# Nanobody mutations against a Steroidobacter DsbD-domain protein

The target is a protein-disulfide reductase DsbD domain-containing protein from Steroidobacter, and the sequence used may be just one domain of it. The binder is a 125-residue nanobody (VHH). All structures and binding effects described here come from computation, and none is a laboratory measurement.

Target sequence: MRLRNLLLATVATLISTTAVHANDADTAVKWQWRVEPSAVKPGEDAEIIFSAAIPEGFILYSSDFSAELGPRPAKFSYEARDDIEIKGPIAAVESKRKKDKVFGSEYSYFANRAEFRQKVRVLKSDTTLTGRIDGQTCQEKDGVCLLFKEPFSIRLN

Starting nanobody: QVQLVESGGGSVQAGGSLRLSCAASGSISSFYVVGWFRQAPGKEREGVAALIVRKGSPYYANSVKGRFTVSLDNAKNTVYLQMNSLKPEDTALYYCAAVSEGVLWGWISGSLGYWGQGTQVTVSA

Computed backbone of the complex, before any changes:
Amino acid sequence: MRLRNLLLATVATLISTTAVHANDADTAVKWQWRVEPSAVKPGEDAEIIFSAAIPEGFILYSSDFSAELGPRPAKFSYEARDDIEIKGPIAAVESKRKKDKVFGSEYSYFANRAEFRQKVRVLKSDTTLTGRIDGQTCQEKDGVCLLFKEPFSIRLN
Amino acid sequence: QVQLVESGGGSVQAGGSLRLSCAASGSISSFYVVGWFRQAPGKEREGVAALIVRKGSPYYANSVKGRFTVSLDNAKNTVYLQMNSLKPEDTALYYCAAVSEGVLWGWISGSLGYWGQGTQVTVSA
């Protein structure tokens, strides 16, 4: 075994992996979810709580606005099921509002953290709700905007 | 892939008029919004006018409303900004921008749209 070949292989591997993962982690919104109550029986109501950690310097546009000339609001889509009833619209918790003075568009947003709540009724045992969150973030200072699609799978009981 | 090229800038005295043009290399009718932005020295880039392409609906910054008109000529694949009653505070580098999905928010959304290189407008007192 020759020492020169071993040193070249280790150096190349370390450089490649570190750079890629650091960049992705710095700009992505990190989603979590939980269900309250955590043990839902058939016929009972529950609330799904979506939480987002927003990278420093970014904002996340909320779900509770609509503007023809504006950023893309967060959209929560659920796969159709006969064992879970979606009760009403997603609720954004304490989103901030802003009106663009230039074009007059109103929008809602979060910085640092976001919370959304979805009321559901569980109709059967052993139920899992799947879907996707589509949305937009922007960096406040440099104007870089990112579209995202976040799949989720949530066991209700 | 779309390129946007601005023209029609220049120097004019206060009260004068200029017409800016923005020629697109691809079909401009495929965009959702086209618009004009400007940046003066030492200031942030700001929106001036925007047009919802399919509806023909114009939007204007308060500082230019009644003086500037945005329009689209589909046959020439060109967006215009008619600037009347020009003031020294209108001095700036003027940019054309277009987006294919409803995100012209606005001046800060560079990754989701196309921008021209700009044309200089200078208004002397």

The site combines the target's loop residues A67–P73, V102, F103 and D142 with its strand residues Y61, D100, S105, Y107, Q136, C138, Q139, G143, C145 and L147. Numbering runs sequentially along each chain and follows no antibody scheme. Each trial mutates the working design, meaning the best nanobody so far, and is compared with it.

## CDR3 and position 52 of CDR2

Trial 1 makes I52→T in CDR2 with I108→R + S109→L in CDR3. The starting nanobody cannot be placed reliably on the target, so the old residues have no known partners. In this variant, binding is predicted to be about as strong as in the working design. The placement stays uncertain, offering no structural explanation, and the mutations are dropped.

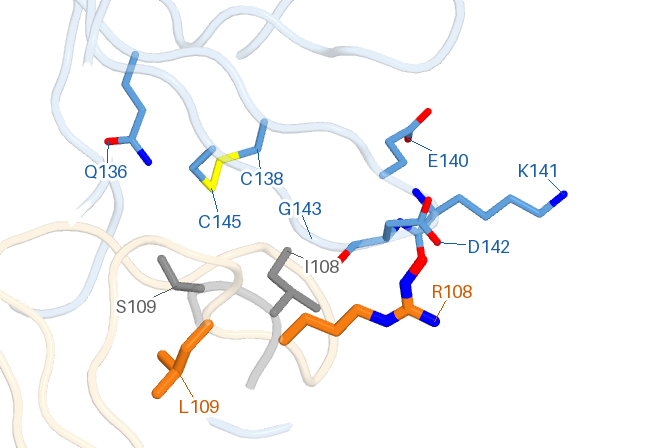
Binder mutations I108→R + S109→L near target Q136, C138, D142 and C145, with old side chains gray, new ones orange and target residues blue. Each close-up shows one of several predicted models, with close polar atoms joined by dashes; the text goes by what most predictions agree on, which may be fewer bonds.

Trial 2 makes E101→M + L112→F, replacing an acid and a leucine in CDR3, neither with assignable contacts. Predicted binding goes down relative to the working design. No dependable binding geometry emerges to show whether the lost charge or the added ring matters, and neither is kept.

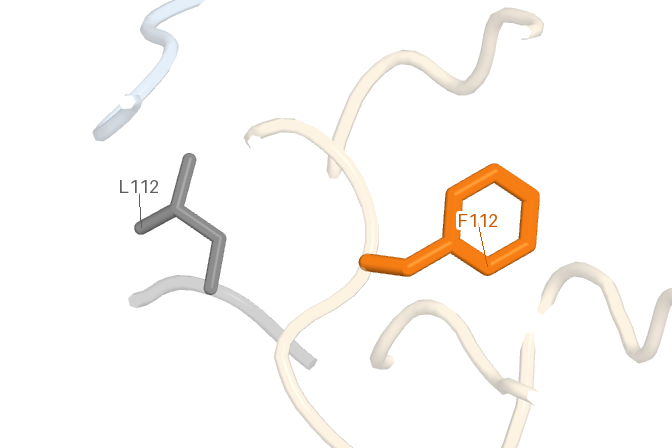
Binder mutation L112→F, with the old binder laid onto the new pose and no target residue close enough to draw.

Trial 3 makes W107→F + I108→E at two CDR3 positions whose partners are likewise unknown. Once these are introduced, the binder is expected to bind much as before. Its F107 rests against target V102, while its E108 lies near the like-charged target D100. Repulsion may cancel any benefit from the packing, and the working design stays unchanged.

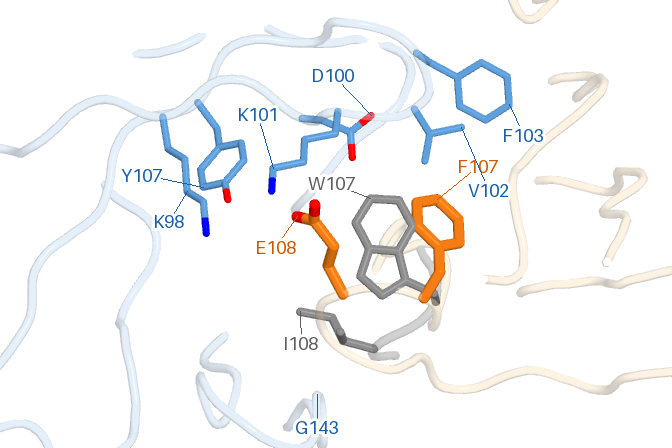
Binder mutations W107→F + I108→E near target K98, D100, K101, V102 and F103.

Trial 4 combines I52→Y in CDR2 with W105→M + L112→N in CDR3, again at residues with no established contacts. With these in place, the prediction is that the binder binds worse. The variant has no trustworthy placement either, so the loss cannot be traced to any one mutation, and all are discarded.

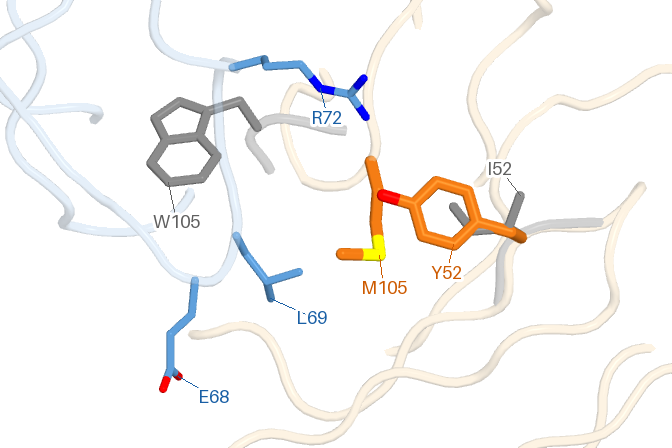
Binder mutations W105→M + I52→Y near target E68, L69 and R72, with the old binder laid onto the new pose.

Trial 5 makes G110→Y + S111→V + L112→Y, enlarging consecutive CDR3 residues whose position on the target is unresolved. The predicted consequence is weakened binding. The added bulk yields no credible docking arrangement, which leaves the cause open, and the set is not retained.

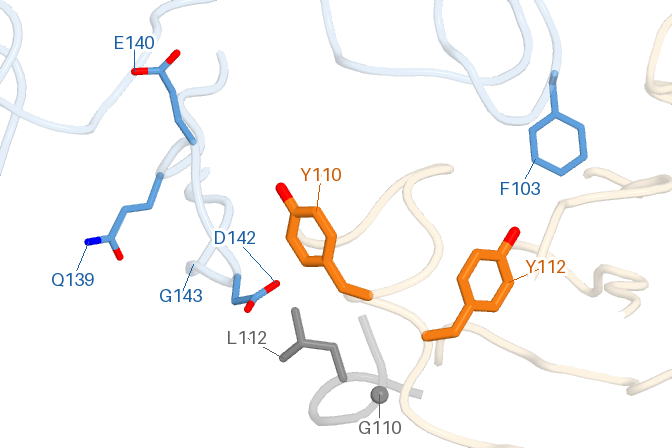
Binder mutations L112→Y + G110→Y near target F103, Q139, E140 and D142, with the old binder laid onto the new pose.

## The middle of CDR3

Trial 6 makes L104→G alone, removing a hydrophobic CDR3 side chain with no identifiable partner. Under this mutation, the predicted interaction with the target is favored, and the variant becomes the working design. The nanobody now has a defined placement, with its G104 grazing target Y61, P71, Q136, C138 and C145. Glycine has no side chain and allows unusual backbone angles, so it probably lets CDR3 settle against a surface where leucine does not fit.

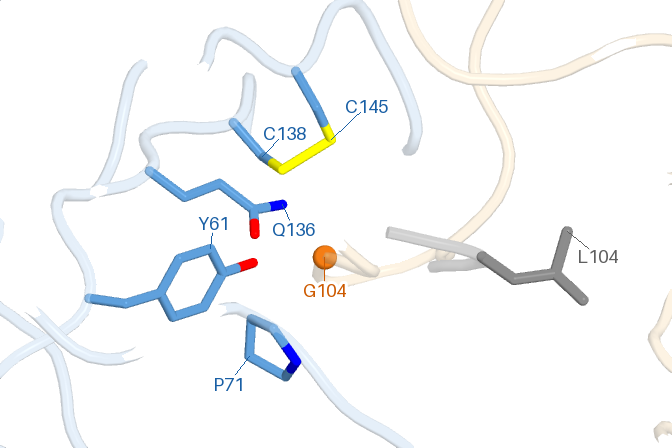
Binder mutation L104→G near target Y61, P71, Q136, C138 and C145, with the old binder laid onto the new pose.

Trial 7 makes V103→G + W107→F in CDR3, where the valine lies against target G70 and the tryptophan against target F103. Binding in this variant is predicted to be weaker than in the working design, and the placement becomes uncertain again. Both mutations trim side chains that touch the target, so lost packing is a likely cause, although their shares cannot be separated. Neither is kept.

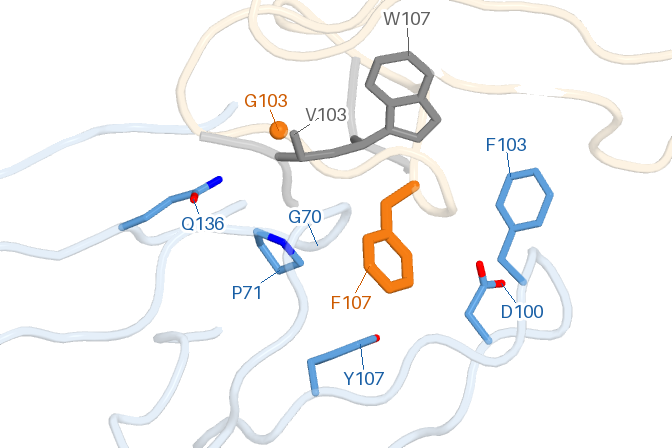
Binder mutations W107→F + V103→G near target G70, P71, D100, F103 and Y107.

Trial 8 makes V103→H + G104→L, replacing the valine on target G70 and the glycine that brushes target P71, Q136 and their neighbors. Predicted binding falls, and the pair is dropped. The nanobody shifts, leaving its H103 only lightly against target L147 and its L104 without a lasting partner. Binder W105 gains packing on target G70 and P71, but binder Y32 leaves target R72, and binder S111 and L112 leave target C145. This fits a preference for glycine at 104, though the histidine may also contribute.

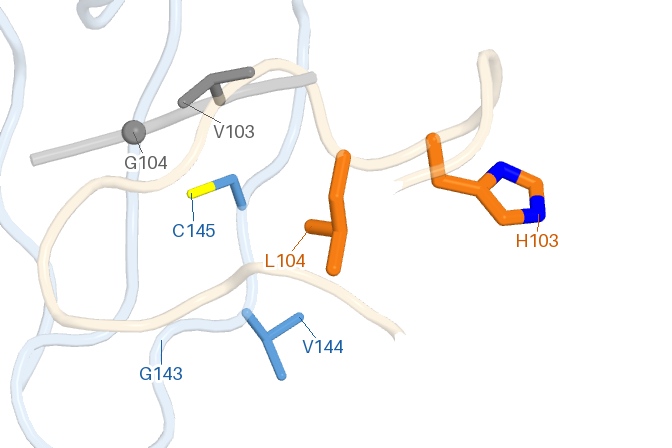
Binder mutations G104→L + V103→H near target G143, V144 and C145, with the old binder laid onto the new pose.

## CDR2, CDR3 and the target's A67–P73 loop

Trial 9 combines K55→S in CDR2 with G102→R + I108→T in CDR3. The lysine forms a salt bridge with target E68, the glycine skims target G70, R72 and Q136, and the isoleucine has no consistent partner. Once these mutations are made, the binder is predicted to bind far more tightly, and all pass into the working design.

Binder R102 hydrogen-bonds to the backbone of target A67, E68, G70 and P71, packs along that loop, and uses its own backbone to bond with target R72. Binder S55 hydrogen-bonds to target E68, while T108 stays free of steady contact. The nanobody also repositions: its S57 bonds to target E68, its Y59 moves from that residue's side chain to its backbone, and its G104 backbone bonds to target Q136. Contacts from binder Y32 to target R72 and binder S111 to target C145 are lost. Arginine's hydrogen-bond donors suit exposed backbone carbonyls, making R102 a plausible main contributor, but this trial does not isolate it.

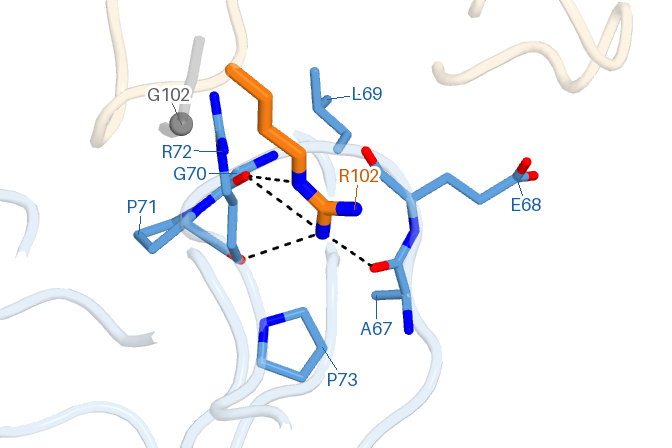
Binder mutation G102→R beside target residues A67 through P73.

Trial 10 makes S55→Y, replacing the CDR2 serine that hydrogen-bonds to target E68. With tyrosine in place, the binder is expected to bind far worse, and it can no longer be docked with confidence. Tyrosine keeps a hydroxyl but carries it on a large, rigid ring, which probably cannot adapt to this spot as a small serine or flexible lysine can. Serine stays.

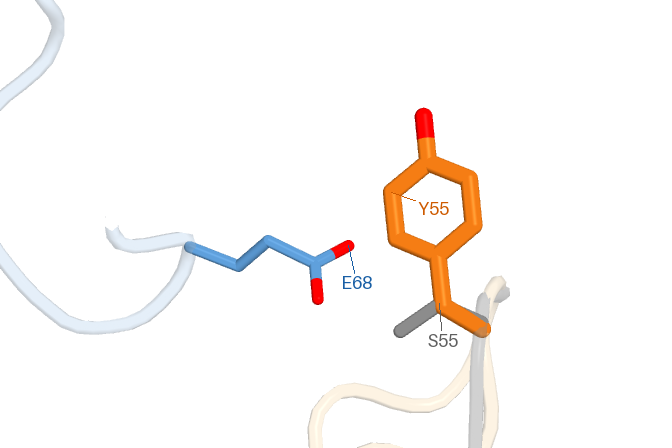
Binder mutation S55→Y near target E68, with the variant laid onto the earlier design's pose.

Trial 11 makes Y59→R in CDR2, where the tyrosine bonds to the backbone of target E68 and packs against target L69 and F103. The computed consequence is greatly weakened binding, with no reliable placement. Although arginine might seem to suit the nearby acid, it is probably a poor substitute for an aromatic ring against these hydrophobic side chains. Tyrosine is retained.

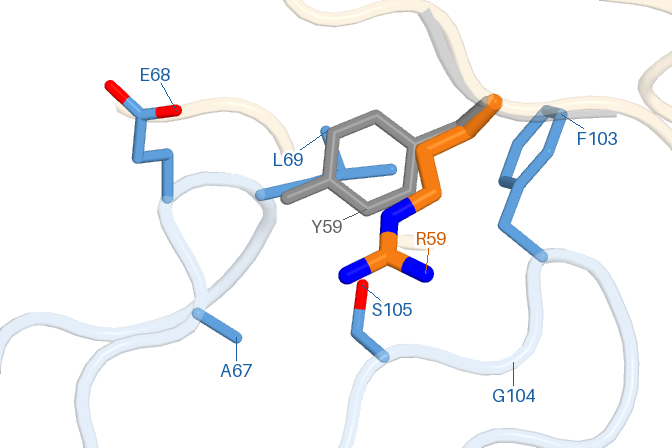
Binder mutation Y59→R near target E68, L69 and F103, with the variant laid onto the earlier design's pose.

Trial 12 makes V103→G + G110→R in CDR3. The valine now packs against target L147, and the glycine has no regular contact. Under this pair, the modelled interaction is disfavored, so it is set aside. The nanobody shifts, its G103 only skims target G70, P71, R72 and Q136, and its R110 finds no stable partner. Binder R102 loses packing on target G70, and binder W105 on target G70 and P71. As in trial 7, removing the valine may cost packing and loosen CDR3, but neither trial tests that alone.

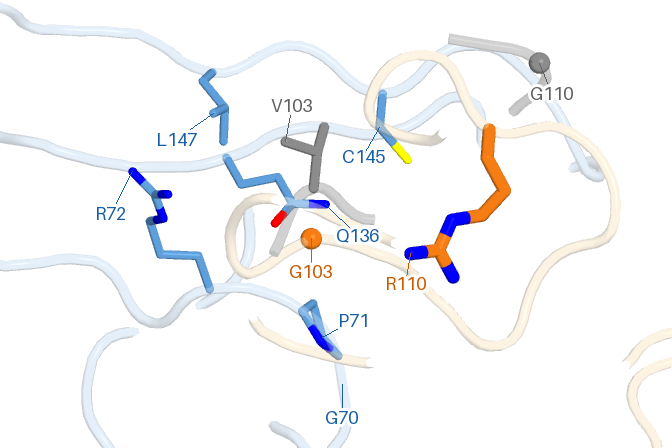
Binder mutations V103→G + G110→R near target G70, P71, R72, Q136 and L147.

Trial 13 makes I52→W at the CDR2 isoleucine that lies against target E68 and L69. In this variant, binding is predicted to be far weaker than in the working design, and the placement becomes unreliable. Tryptophan is likely too large for the space beside the target loop. That would be compatible with the threonine and tyrosine results in trials 1 and 4, although those involve other mutations and uncertain structures. Isoleucine remains.

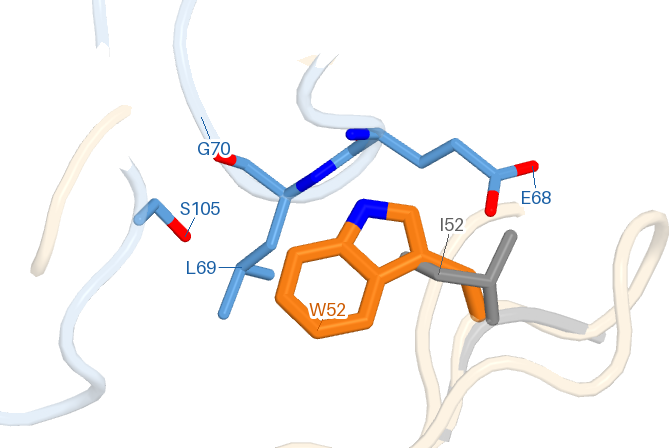
Binder mutation I52→W near target E68, L69, G70 and S105, with the variant laid onto the earlier design's pose.

Trial 14 makes R102→N, replacing the CDR3 arginine that bonds to the backbone of target A67, E68, G70 and P71 and also engages target R72. Predicted binding drops sharply, and arginine is kept. Asparagine still bonds to the backbone of target E68 and G70 and packs on target L69 and G70, but misses target A67, P71 and R72. Binder Y59 moves back to the side chain of target E68, binder Y32 loses its bond to target G70, and binder V103 leaves target L147. This single mutation shows that R102 matters in the model, probably because a short, neutral amide cannot span the loop as arginine does.

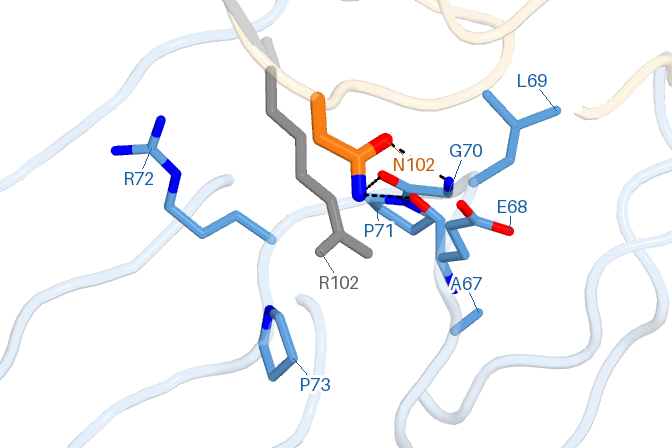
Binder mutation R102→N beside target residues A67 through P73.

## The C-terminal side of CDR3

Trial 15 makes G110→R + L112→Y at two CDR3 residues that have no persistent contact with the target. Once the pair is introduced, the binder is predicted to bind more tightly, and this becomes the working design. Binder R110 packs against target D142 and forms a salt bridge with it, while binder Y112 just reaches target L69. Binder A50, W105 and W107 gain packing on target L69, C138 and G70, respectively. Binder R102 gives up packing on target G70, and binder W105 on target G70 and D100.

The new charge pair is a plausible source of the gain. However, R110 forms no such bridge in trial 12, and Y112 belongs to a variant with weaker predicted binding in trial 5. Their value may depend on the surrounding loop, and neither earns sole credit.

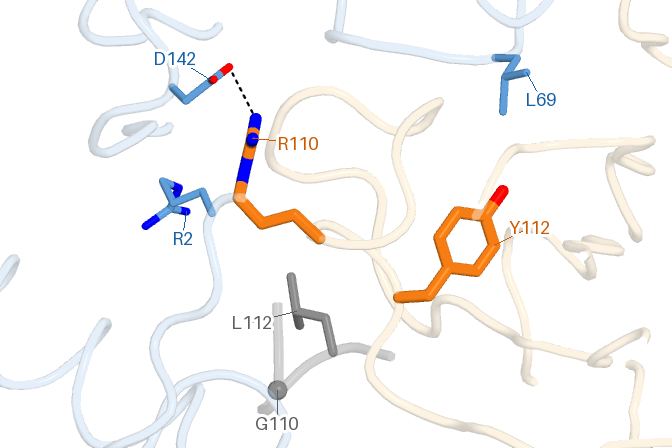
Binder mutations G110→R + L112→Y near target R2, L69 and D142, with the old binder laid onto the new pose.

## The interface as a whole

The best design overall is that of trial 15, carrying K55→S + G102→R + L104→G + I108→T + G110→R + L112→Y. It has a confidently modelled interface and is predicted to bind far better than the starting nanobody.

Final nanobody: QVQLVESGGGSVQAGGSLRLSCAASGSISSFYVVGWFRQAPGKEREGVAALIVRSGSPYYANSVKGRFTVSLDNAKNTVYLQMNSLKPEDTALYYCAAVSERVGWGWTSRSYGYWGQGTQVTVSA

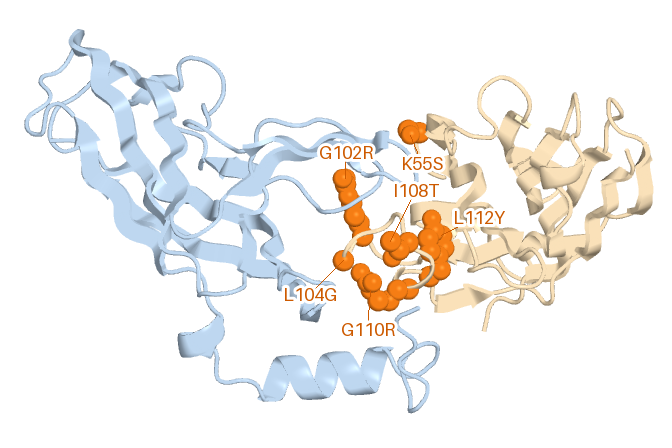
The whole final complex, with the target pale blue, the binder pale orange and side chains that differ from the start shown as orange spheres.

The predictions favor a binder that grips the backbone of the target's A67–P73 loop. A long hydrogen-bond donor, arginine, at binder position 102 is central, supported by binder Y32 and Y59 and by a salt bridge from binder E101 to target R72. Small hydroxyl side chains at binder positions 55 and 57 serve target E68. Compact hydrophobic residues at 33, 50 and 52, together with the tyrosine ring at 59, surround target L69.

Along CDR3, the predictions favor glycine at 104, whose backbone bonds to target Q136, flanked by valine at 103 on target L147 and tryptophan at 105 on target C138 and C145. Binder W107 covers target G70, P71, F103, S105 and Y107 and hydrogen-bonds to target D100. Arginine at 110 can pair with target D142, at least alongside the binder's V103 and Y112.

The clearest things to avoid in the binder are tryptophan at 52, tyrosine at 55, arginine at 59, asparagine at 102 and leucine at 104. The predictions also argue against glycine at 103, though only in combination with other mutations.